The starting design is a 63-residue minibinder set against a MarR family transcriptional regulator from Actinomycetes.

Target sequence: MSGTPGDDARPAWRVHDLSASDPDGELSGSADLDGATEREIDELMAALVALREAETELSDASRRYMDLGTTDMRALHFLIAAAHKGEIATPGALGQHLGISSGSTTKLLDRLVRAGHVSRAPHPEDRRAVTILVTPSTRSAAMESIGRQHAGRVRAAVRLTSAERHVATRFLQDMAQEISPAGQDWAGRPRPTSGPQDAEGDADAR

Starting binder: PRPDPENLSDAEKLAIYDEATRRFGPDSPFVKIFRMARDAGDDENRRIAALALYYQLYDYFFQ

Here is the predicted structure of the unmutated complex.
């Protein structure tokens, strides 16, 4: 009885490998690295992958527990933040935040109401408008997931020395800047296809 | 000890409303919604408004 199926099947071309993904160092400027430095960088990159995988798995488990899609979870977070700030969250504001049409917003809210995740209440100054609020059980579930992830990250950071935290901070900030969509040529490109749905923007029910 | 938002009593809802009125003012949006629902005898909207005020008063994860 040996081996975990997925782990044993990893292809050689995926092993922590600057050489495999950037063999001449052209993308990263790493052509001059010695072998020990290259291995250290590979280990660091593998650790980032492992972190991303852990975050994804926690997010997926939370969504599965609440039976929610990604857009639904974004909606709940917006509504939770609004309630915390004492701000009225209307269907219009939610649709604007999500970048979806009023018709899509209505369908999303109807789904969330049916599932017991949100409720509608009257708006205090416009009798034709409604206020949207996340239910206590759904809010509790969402906040538990956010709280567990935050607490875990803090516990890891507490185990470092002050000098180690400063180095980690600098590294993460540098990486965030290097990969930012604002600094990427492809992120500002025109529409990748001439398909009408992607190009029409926020059109009601279109 | 803070009240349990899943099981707020009527006394707790009123205490939340009174505290929110003191901290945020009588014209704060959810304070107004609570008052309107109370005056109309609308228990469900009163409960929803009390929850919104609870989150505004006691939820410090985003602070």
């Amino acid at each position: 009885m040996s081996g975990t199926p997925g782990d044993d099947a990893r292809p050689a071309w995926r092993v922590h490998d600057l050489s495999a993904s950037d063999p001449d160092g052209e993308l990263s400027g790493s052509a001059d690295l010695d072998g020990a430095t290259e291995r250290e960088i590979d280990e660091l990159m593998a650790a980032l992958v492992a972190l991303r995988e852990a975050e994804t798995e926690l997010s997926d488990a939370s969504r599965r527990y609440m039976d929610l899609g990604t857009t639904d979870m974004r909606a709940l977070h917006f509504l939770i933040a609004a309630a915390h700030k004492g701000e009225i969250a209307t269907p219009g504001a939610l649709g604007q935040h999500l970048g979806i049409s009023s018709g899509s917003t209505t369908k999303l809210l109807d789904r969330l109401v049916r599932a017991g995740h949100v409720s509608r209440a009257p708006h205090p100054e416009d009798r034709r408008a409604v206020t949207i609020l996340v239910t206590p059980s759904t809010r509790s579930a969402a906040m538990e997931s956010i709280g567990r992830q935050h607490a875990g990250r803090v516990r890891a950071a507490v185990r470092l020395t002050s000098a180690e935290r400063h180095v980690a901070t600098r590294f993460l900030q540098d990486m965030a800047q290097e990969i930012s969509p604002a600094g990427q040529d492809w992120a500002g490109r025109p529409r990748p296809t001439s398909g009408p749905q992607d190009a029409e923007g926020d059109a009601d029910a279109r | 000890p803070r009240p349990d938002p899943e099981n707020l009593s009527d006394a707790e809802k009123l205490a939340i409303y009174d505290e929110a009125t003191r901290r945020f003012g009588p014209d704060s949006p959810f304070v107004k919604i609570f008052r309107m629902a109370r005056d109309a005898g609308d228990d469900e909207n009163r409960r929803i408004a009390a929850l919104a005020l609870y989150y505004q008063l006691y939820d410090y994860f985003f602070q």

The binder rests mainly on its second and third helices. From helix 2, Pro29 and Phe30 meet the target loop at Ile88 and Gly86, while Lys32, Ile33 and Met36 gather around target Pro124, and Lys32 forms a salt bridge with target Glu125. From helix 3, Asn45 and Ile48 lie on the target's strands at Ala121 and Leu133, Leu51 and Tyr55 meet a target helix at Pro136 and Arg139, and Gln56 touches target Gly86. Phe62, in the binder's tail, rests against target Ile80, His84 and Met143. Every structure and effect reported here is computed rather than measured.

The first design makes the replacements Phe30Arg and Ile33Met in helix 2, and the predicted change in binding is a decrease. The old side chains lie against target Gly86 and Pro124, but the new binder cannot be placed reliably, so its contacts are unknown. A charged arginine may be a poor substitute for an aromatic ring here, though either replacement could be responsible. The start remains the running best.

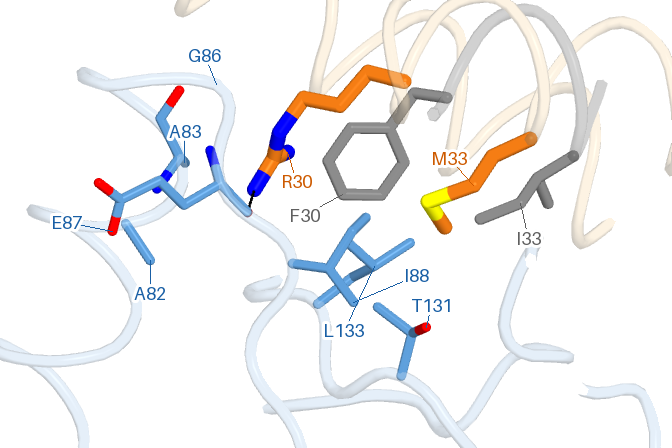
Phe30Arg and Ile33Met near target Gly86, Ile88 and Thr131, with old side chains gray, new ones orange and target residues blue. These views use one predicted model apiece and draw its polar contacts as dashes; the text follows the consensus of the predictions, so the two can differ.

The Ile48Asn and Leu51Val form of the binder is predicted to grip the target far more tightly. In helix 3, Asn48 keeps the isoleucine's contact with target Leu133 and adds a hydrogen bond to target Ser119, while the smaller Val51 still sits on target Pro136. The pose shifts: binder Glu6 now meets target Ser137 and hydrogen-bonds to Ser140, and binder Phe62 leaves target Met143. The new polar pairings plausibly drive the gain, but the credit cannot be divided between the replacements. Both are carried forward.

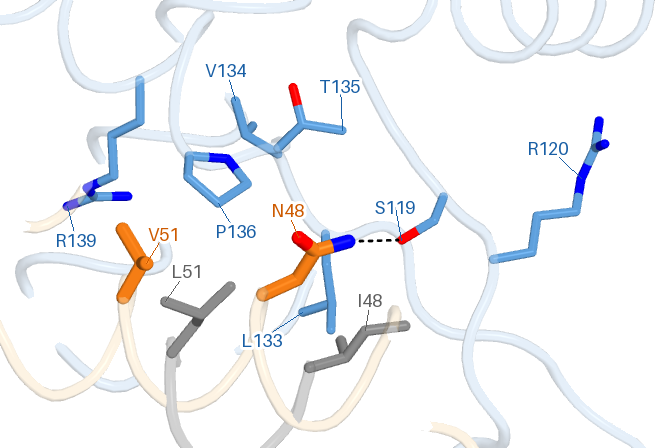
Ile48Asn and Leu51Val beside target Ser119, Leu133 and Pro136.

Where Tyr55Leu and Phe61Ser are made, predicted affinity climbs. Leu55, in helix 3, gives up the tyrosine's hydrogen bond to target Ser140 but stays on Arg139 and Met143, reaches Ile80 and Ala83, and makes a backbone hydrogen bond to His84. In the tail, Phe61 leans on target Ile146, whereas serine finds no lasting partner. Binder Pro5 also picks up target Arg139, and binder Asn48 picks up target Thr135. These contacts do not settle which replacement helps, and the pair enters the running best together.

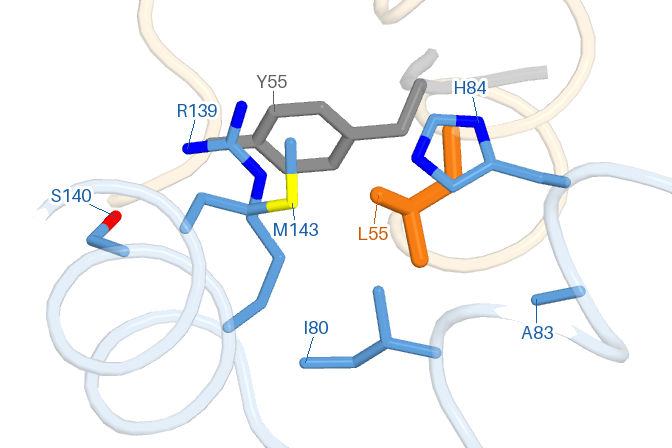
Tyr55Leu among target Ile80, Ala83, His84, Arg139, Ser140 and Met143.

For Glu6Ala with Asn45Asp, the computed change in binding is a large decrease. In the running best, Glu6 reaches from the binder's opening loop to hydrogen-bond with target Ser140, and Asn45 in helix 3 bonds to target Ser119 and the backbone of Arg120. The variant has no dependable pose. Alanine cannot make the glutamate's bond, and aspartate trades the amide's hydrogen-bond donor for a negative charge, so either could loosen an anchor. Neither is kept.

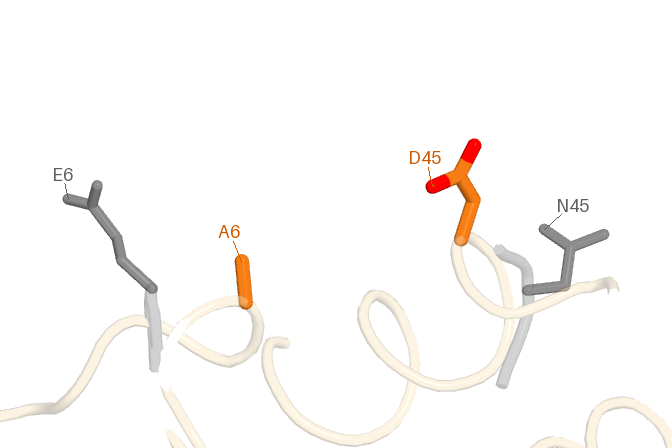
Asn45Asp and Glu6Ala, with the old binder laid onto the new pose and no target residue near enough to be drawn.

The Phe30Tyr and Glu44Arg form is expected to grip about as tightly as the running best. Tyr30 retains the ring's contacts with target Ala83, Gly86, Glu87 and Leu133, adding Ile88 and a hydrogen bond to the Glu87 backbone. That bond may only repay the cost of taking a hydroxyl out of water. Position 44 in helix 3 merely grazes target Ser119 with either charge, and binder Pro5 leaves target Arg139. The running best is unchanged.

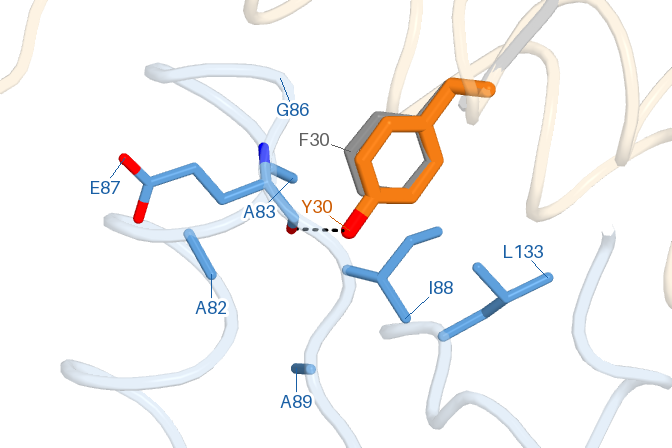
Phe30Tyr against target Ala83, Gly86, Glu87, Ile88 and Leu133.

With Arg47Phe and Asn48Phe in helix 3, modelled affinity falls sharply. Phe47 lies on target Pro136, as the arginine does. Phe48 spreads over target Ser119, Leu133, Thr135 and Pro136, but cannot make the asparagine's hydrogen bond to Ser119. Wider nonpolar coverage seems not to compensate for that bond, although the replacement at 47 may share the blame. The design is set aside.

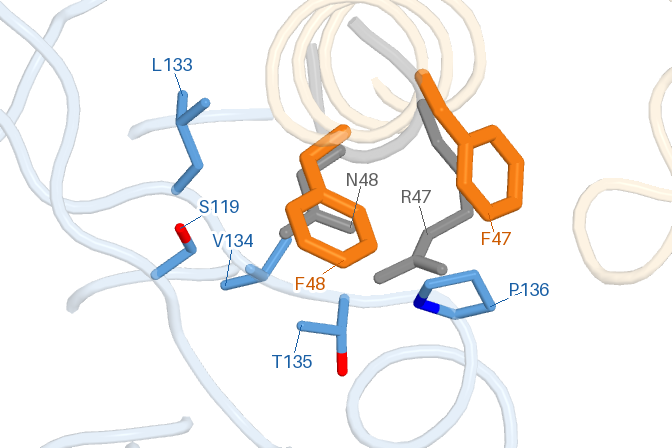
Asn48Phe and Arg47Phe beside target Ser119, Leu133, Thr135 and Pro136.

For Leu55Tyr alone, the predicted change in binding is an increase. The restored tyrosine gives up the leucine's contacts with target Ile80, Ala83, His84 and Met143, stays on Arg139 and regains the hydrogen bond to Ser140. Elsewhere, binder Glu6 gains target Pro136, binder Phe62 gains target Ala81, binder Gln56 moves from target Gly86 to His84, and binder Pro5 leaves target Arg139. A ring tipped with a hydroxyl appears to suit this partly polar helix face better than leucine does. This becomes the running best, and it implies that Phe61Ser supplies the gain in the earlier pairing with Tyr55Leu, for reasons the contacts leave unclear.

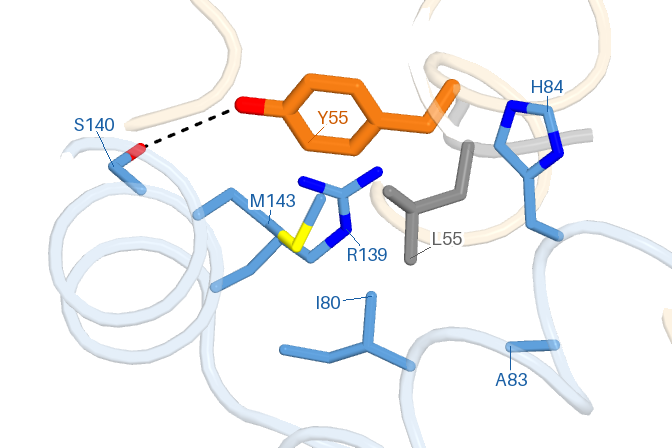
Leu55Tyr with target Ile80, His84, Arg139, Ser140 and Met143.

The Asn45Phe and Arg47Leu form is predicted to hold the target far less tightly. No trustworthy pose emerges for it. Phenylalanine cannot reproduce the hydrogen bonds from Asn45 to target Ser119 and the Arg120 backbone, and its bulk may fit poorly beside Ala121 and Leu133. The effect of leucine at 47, where arginine rests on target Pro136, cannot be separated out. Both replacements are dropped.

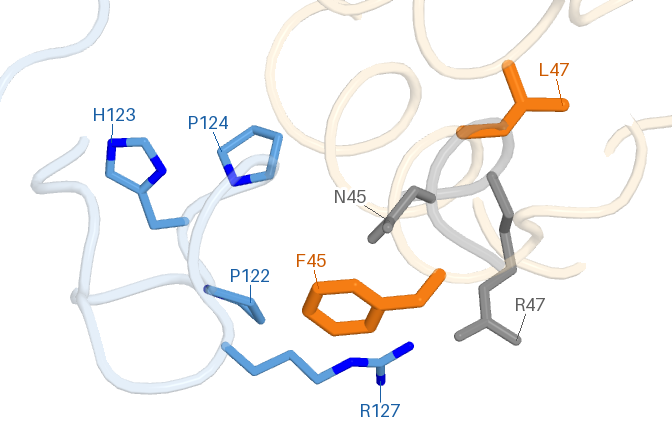
Asn45Phe and Arg47Leu, with the old binder laid onto the new pose, near target Pro122, His123, Pro124 and Arg127.

Where Tyr60Pro is made in the binder's tail, computed affinity is essentially preserved. Either side chain only brushes target His84, which probably explains why so different a residue is tolerated. Binder Gln56 gains a hydrogen bond to the backbone of target Ala83, and binder Phe62 a backbone hydrogen bond to target His84, without evident benefit. The running best keeps Tyr60.

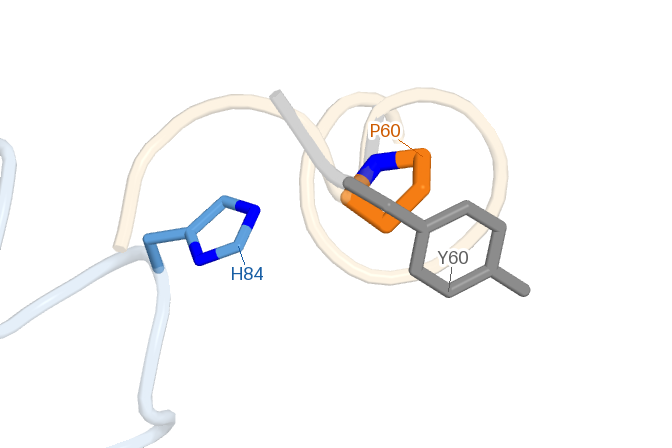
Tyr60Pro next to target His84.

Glu6Leu with Asn45Tyr brings a large decrease in predicted binding. Leu6 still covers target Pro136, Ser137 and Ser140, but loses the hydrogen bond to Ser140. Tyr45 stays on target Ala121 and Leu133 and bonds to the Pro122 backbone instead of Ser119 and Arg120. Binder Asn48 also loses its bond to target Ser119, turning to the Val134 backbone. The substitute bonds apparently do not make up for those lost at the two serines, though neither replacement is isolated. The running best stands.

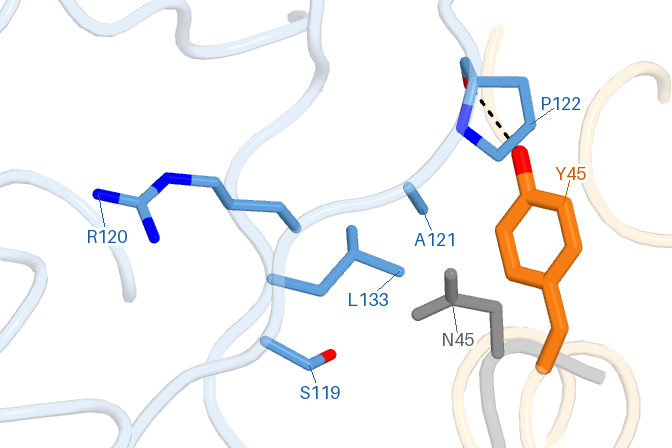
Asn45Tyr beside target Ser119, Arg120, Ala121, Pro122 and Leu133.

The Pro29Glu and Asn48Leu form has a far weaker modelled grip. Glu29 keeps the proline's contact with target Ile88, but brings a negative charge close to target Glu125. Leu48, similar to asparagine in size, still lies on target Leu133 and Thr135 yet offers Ser119 no hydrogen bond. Binder Tyr55 also loses its bond to target Ser140. Charge repulsion and missing polar partners are both plausible causes, and the pair is not retained.

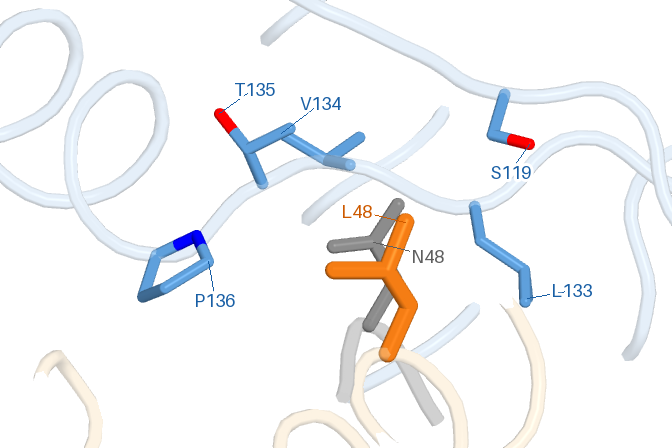
Asn48Leu facing target Ser119, Leu133 and Thr135.

Where Arg47Ala and Asn48Ala are made, predicted affinity drops. Ala47 scarcely reaches target Pro136, and Ala48 keeps target Leu133 while losing Thr135 and the bond to Ser119. Binder Glu6 also loses target Pro136, Ser137 and its bond to Ser140. The penalty is milder than in the designs with phenylalanine or leucine at 48, perhaps because a small side chain leaves the target serine open to water, although the accompanying replacements differ. Arg47 and Asn48 stay.

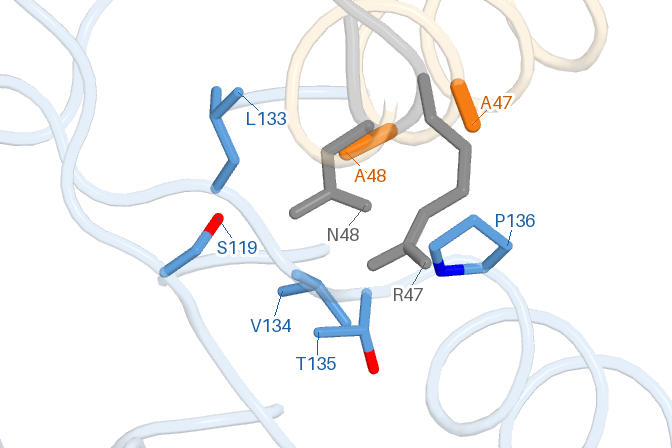
Asn48Ala and Arg47Ala near target Ser119, Leu133, Thr135 and Pro136.

For Ile33Ser in helix 2, the expected change in binding is a large decrease. Isoleucine sits among target Ile88, Pro124 and Thr131, whereas serine only skims Ile88 and Pro124. Binder Phe30 picks up target Ile88, evidently without making good the loss. As a lone replacement, this is direct support for the idea that the site needs nonpolar bulk between the two target loops. Ile33 is retained.

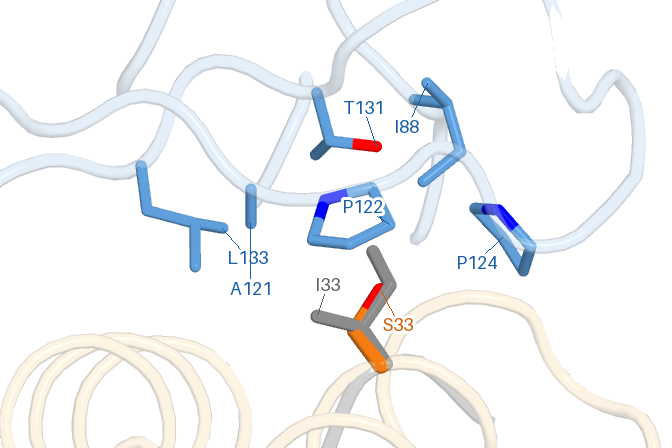
Ile33Ser among target Ile88, Pro124 and Thr131.

The Phe62Val form is predicted to grip the target about as tightly as the running best. The tail's phenylalanine touches target Ile80, Ala81, His84 and Met143, and valine keeps only Met143, while binder Gln56 gains a hydrogen bond to the backbone of target Ala83. The ring may contribute less than its footprint suggests, or the new bond may offset its removal. The running best keeps Phe62.

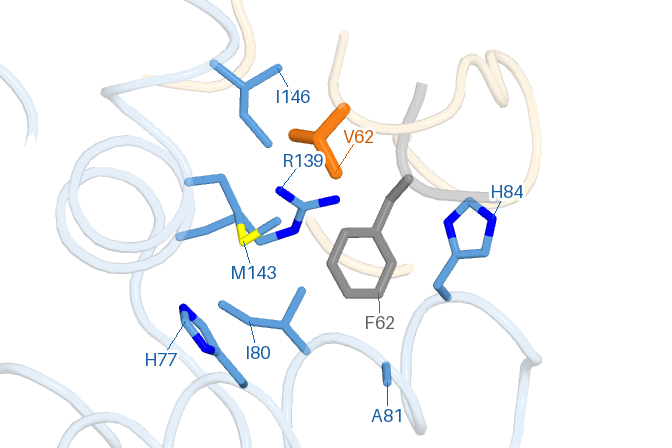
Phe62Val with target Ile80, Ala81, His84 and Met143.

With Ile33Met and Arg47Ala, computed affinity declines. Met33 keeps the isoleucine's contacts with target Ile88, Pro124 and Thr131 and adds Leu133, while Ala47 all but loses target Pro136. Binder Glu6 also leaves target Pro136, binder Asn48 leaves target Thr135, and binder Tyr55 loses its bond to target Ser140. Shortening residue 47 may loosen that side of the interface, or flexible methionine may fit less well than branched isoleucine. Neither is adopted.

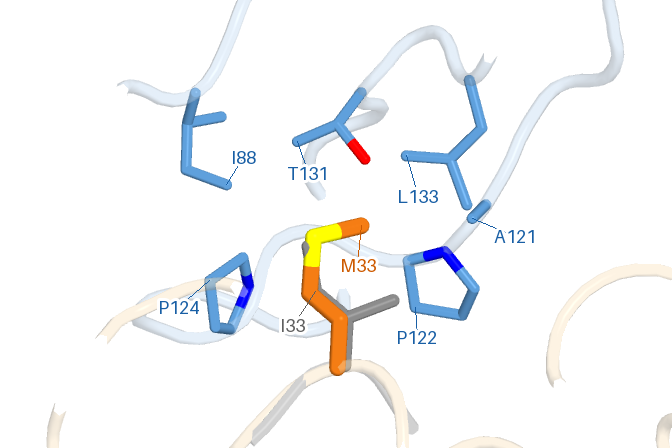
Ile33Met among target Ile88, Pro124, Thr131 and Leu133.

The best design overall is the one produced by Leu55Tyr. It differs from the start by Ile48Asn, Leu51Val and Phe61Ser, has a confidently modelled interface, and is predicted to bind far more strongly.

Final binder: PRPDPENLSDAEKLAIYDEATRRFGPDSPFVKIFRMARDAGDDENRRNAAVALYYQLYDYSFQ

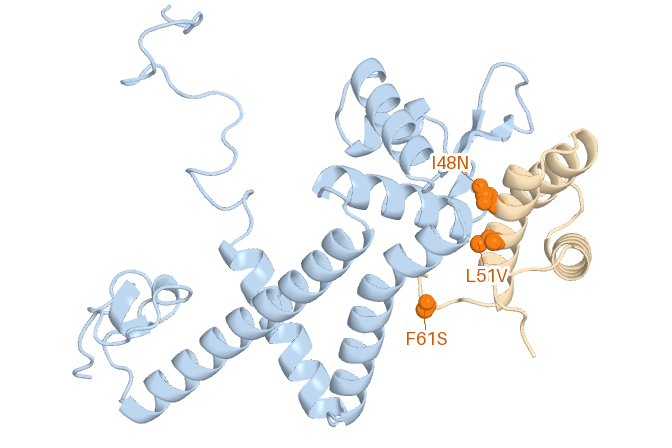
The whole final complex, with the target pale blue, the binder pale orange and the side chains that differ from the start as orange spheres.

Against this target, the predictions favor compact polar side chains facing the strands, with nonpolar packing beside them. Binder positions 45 and 48 do best as asparagines, both hydrogen-bonded to target Ser119 and resting on Leu133. Every design that replaces either asparagine fares worse, though always alongside another replacement. Single replacements support isoleucine at 33, between target Ile88 and Pro124, and tyrosine at 55, lying on target Arg139 and bonded to Ser140. The favored design also has an aromatic ring at 30, Glu6 bonded to target Ser140, Arg47 and Val51 on target Pro136, and serine rather than phenylalanine at 61. Its salt bridges, from Lys32 to target Glu125 and from Asp59 to target Arg139, remain untested.

The predictions argue against a small polar residue at binder position 33 and, on evidence from paired replacements, against aromatic or acidic residues at 45, nonpolar ones at 48, arginine at 30 and an acid near target Glu125. Binder positions 44, 60 and 62 accept the replacements tried with little predicted change, and wider contact alone is a poor guide to stronger predicted binding.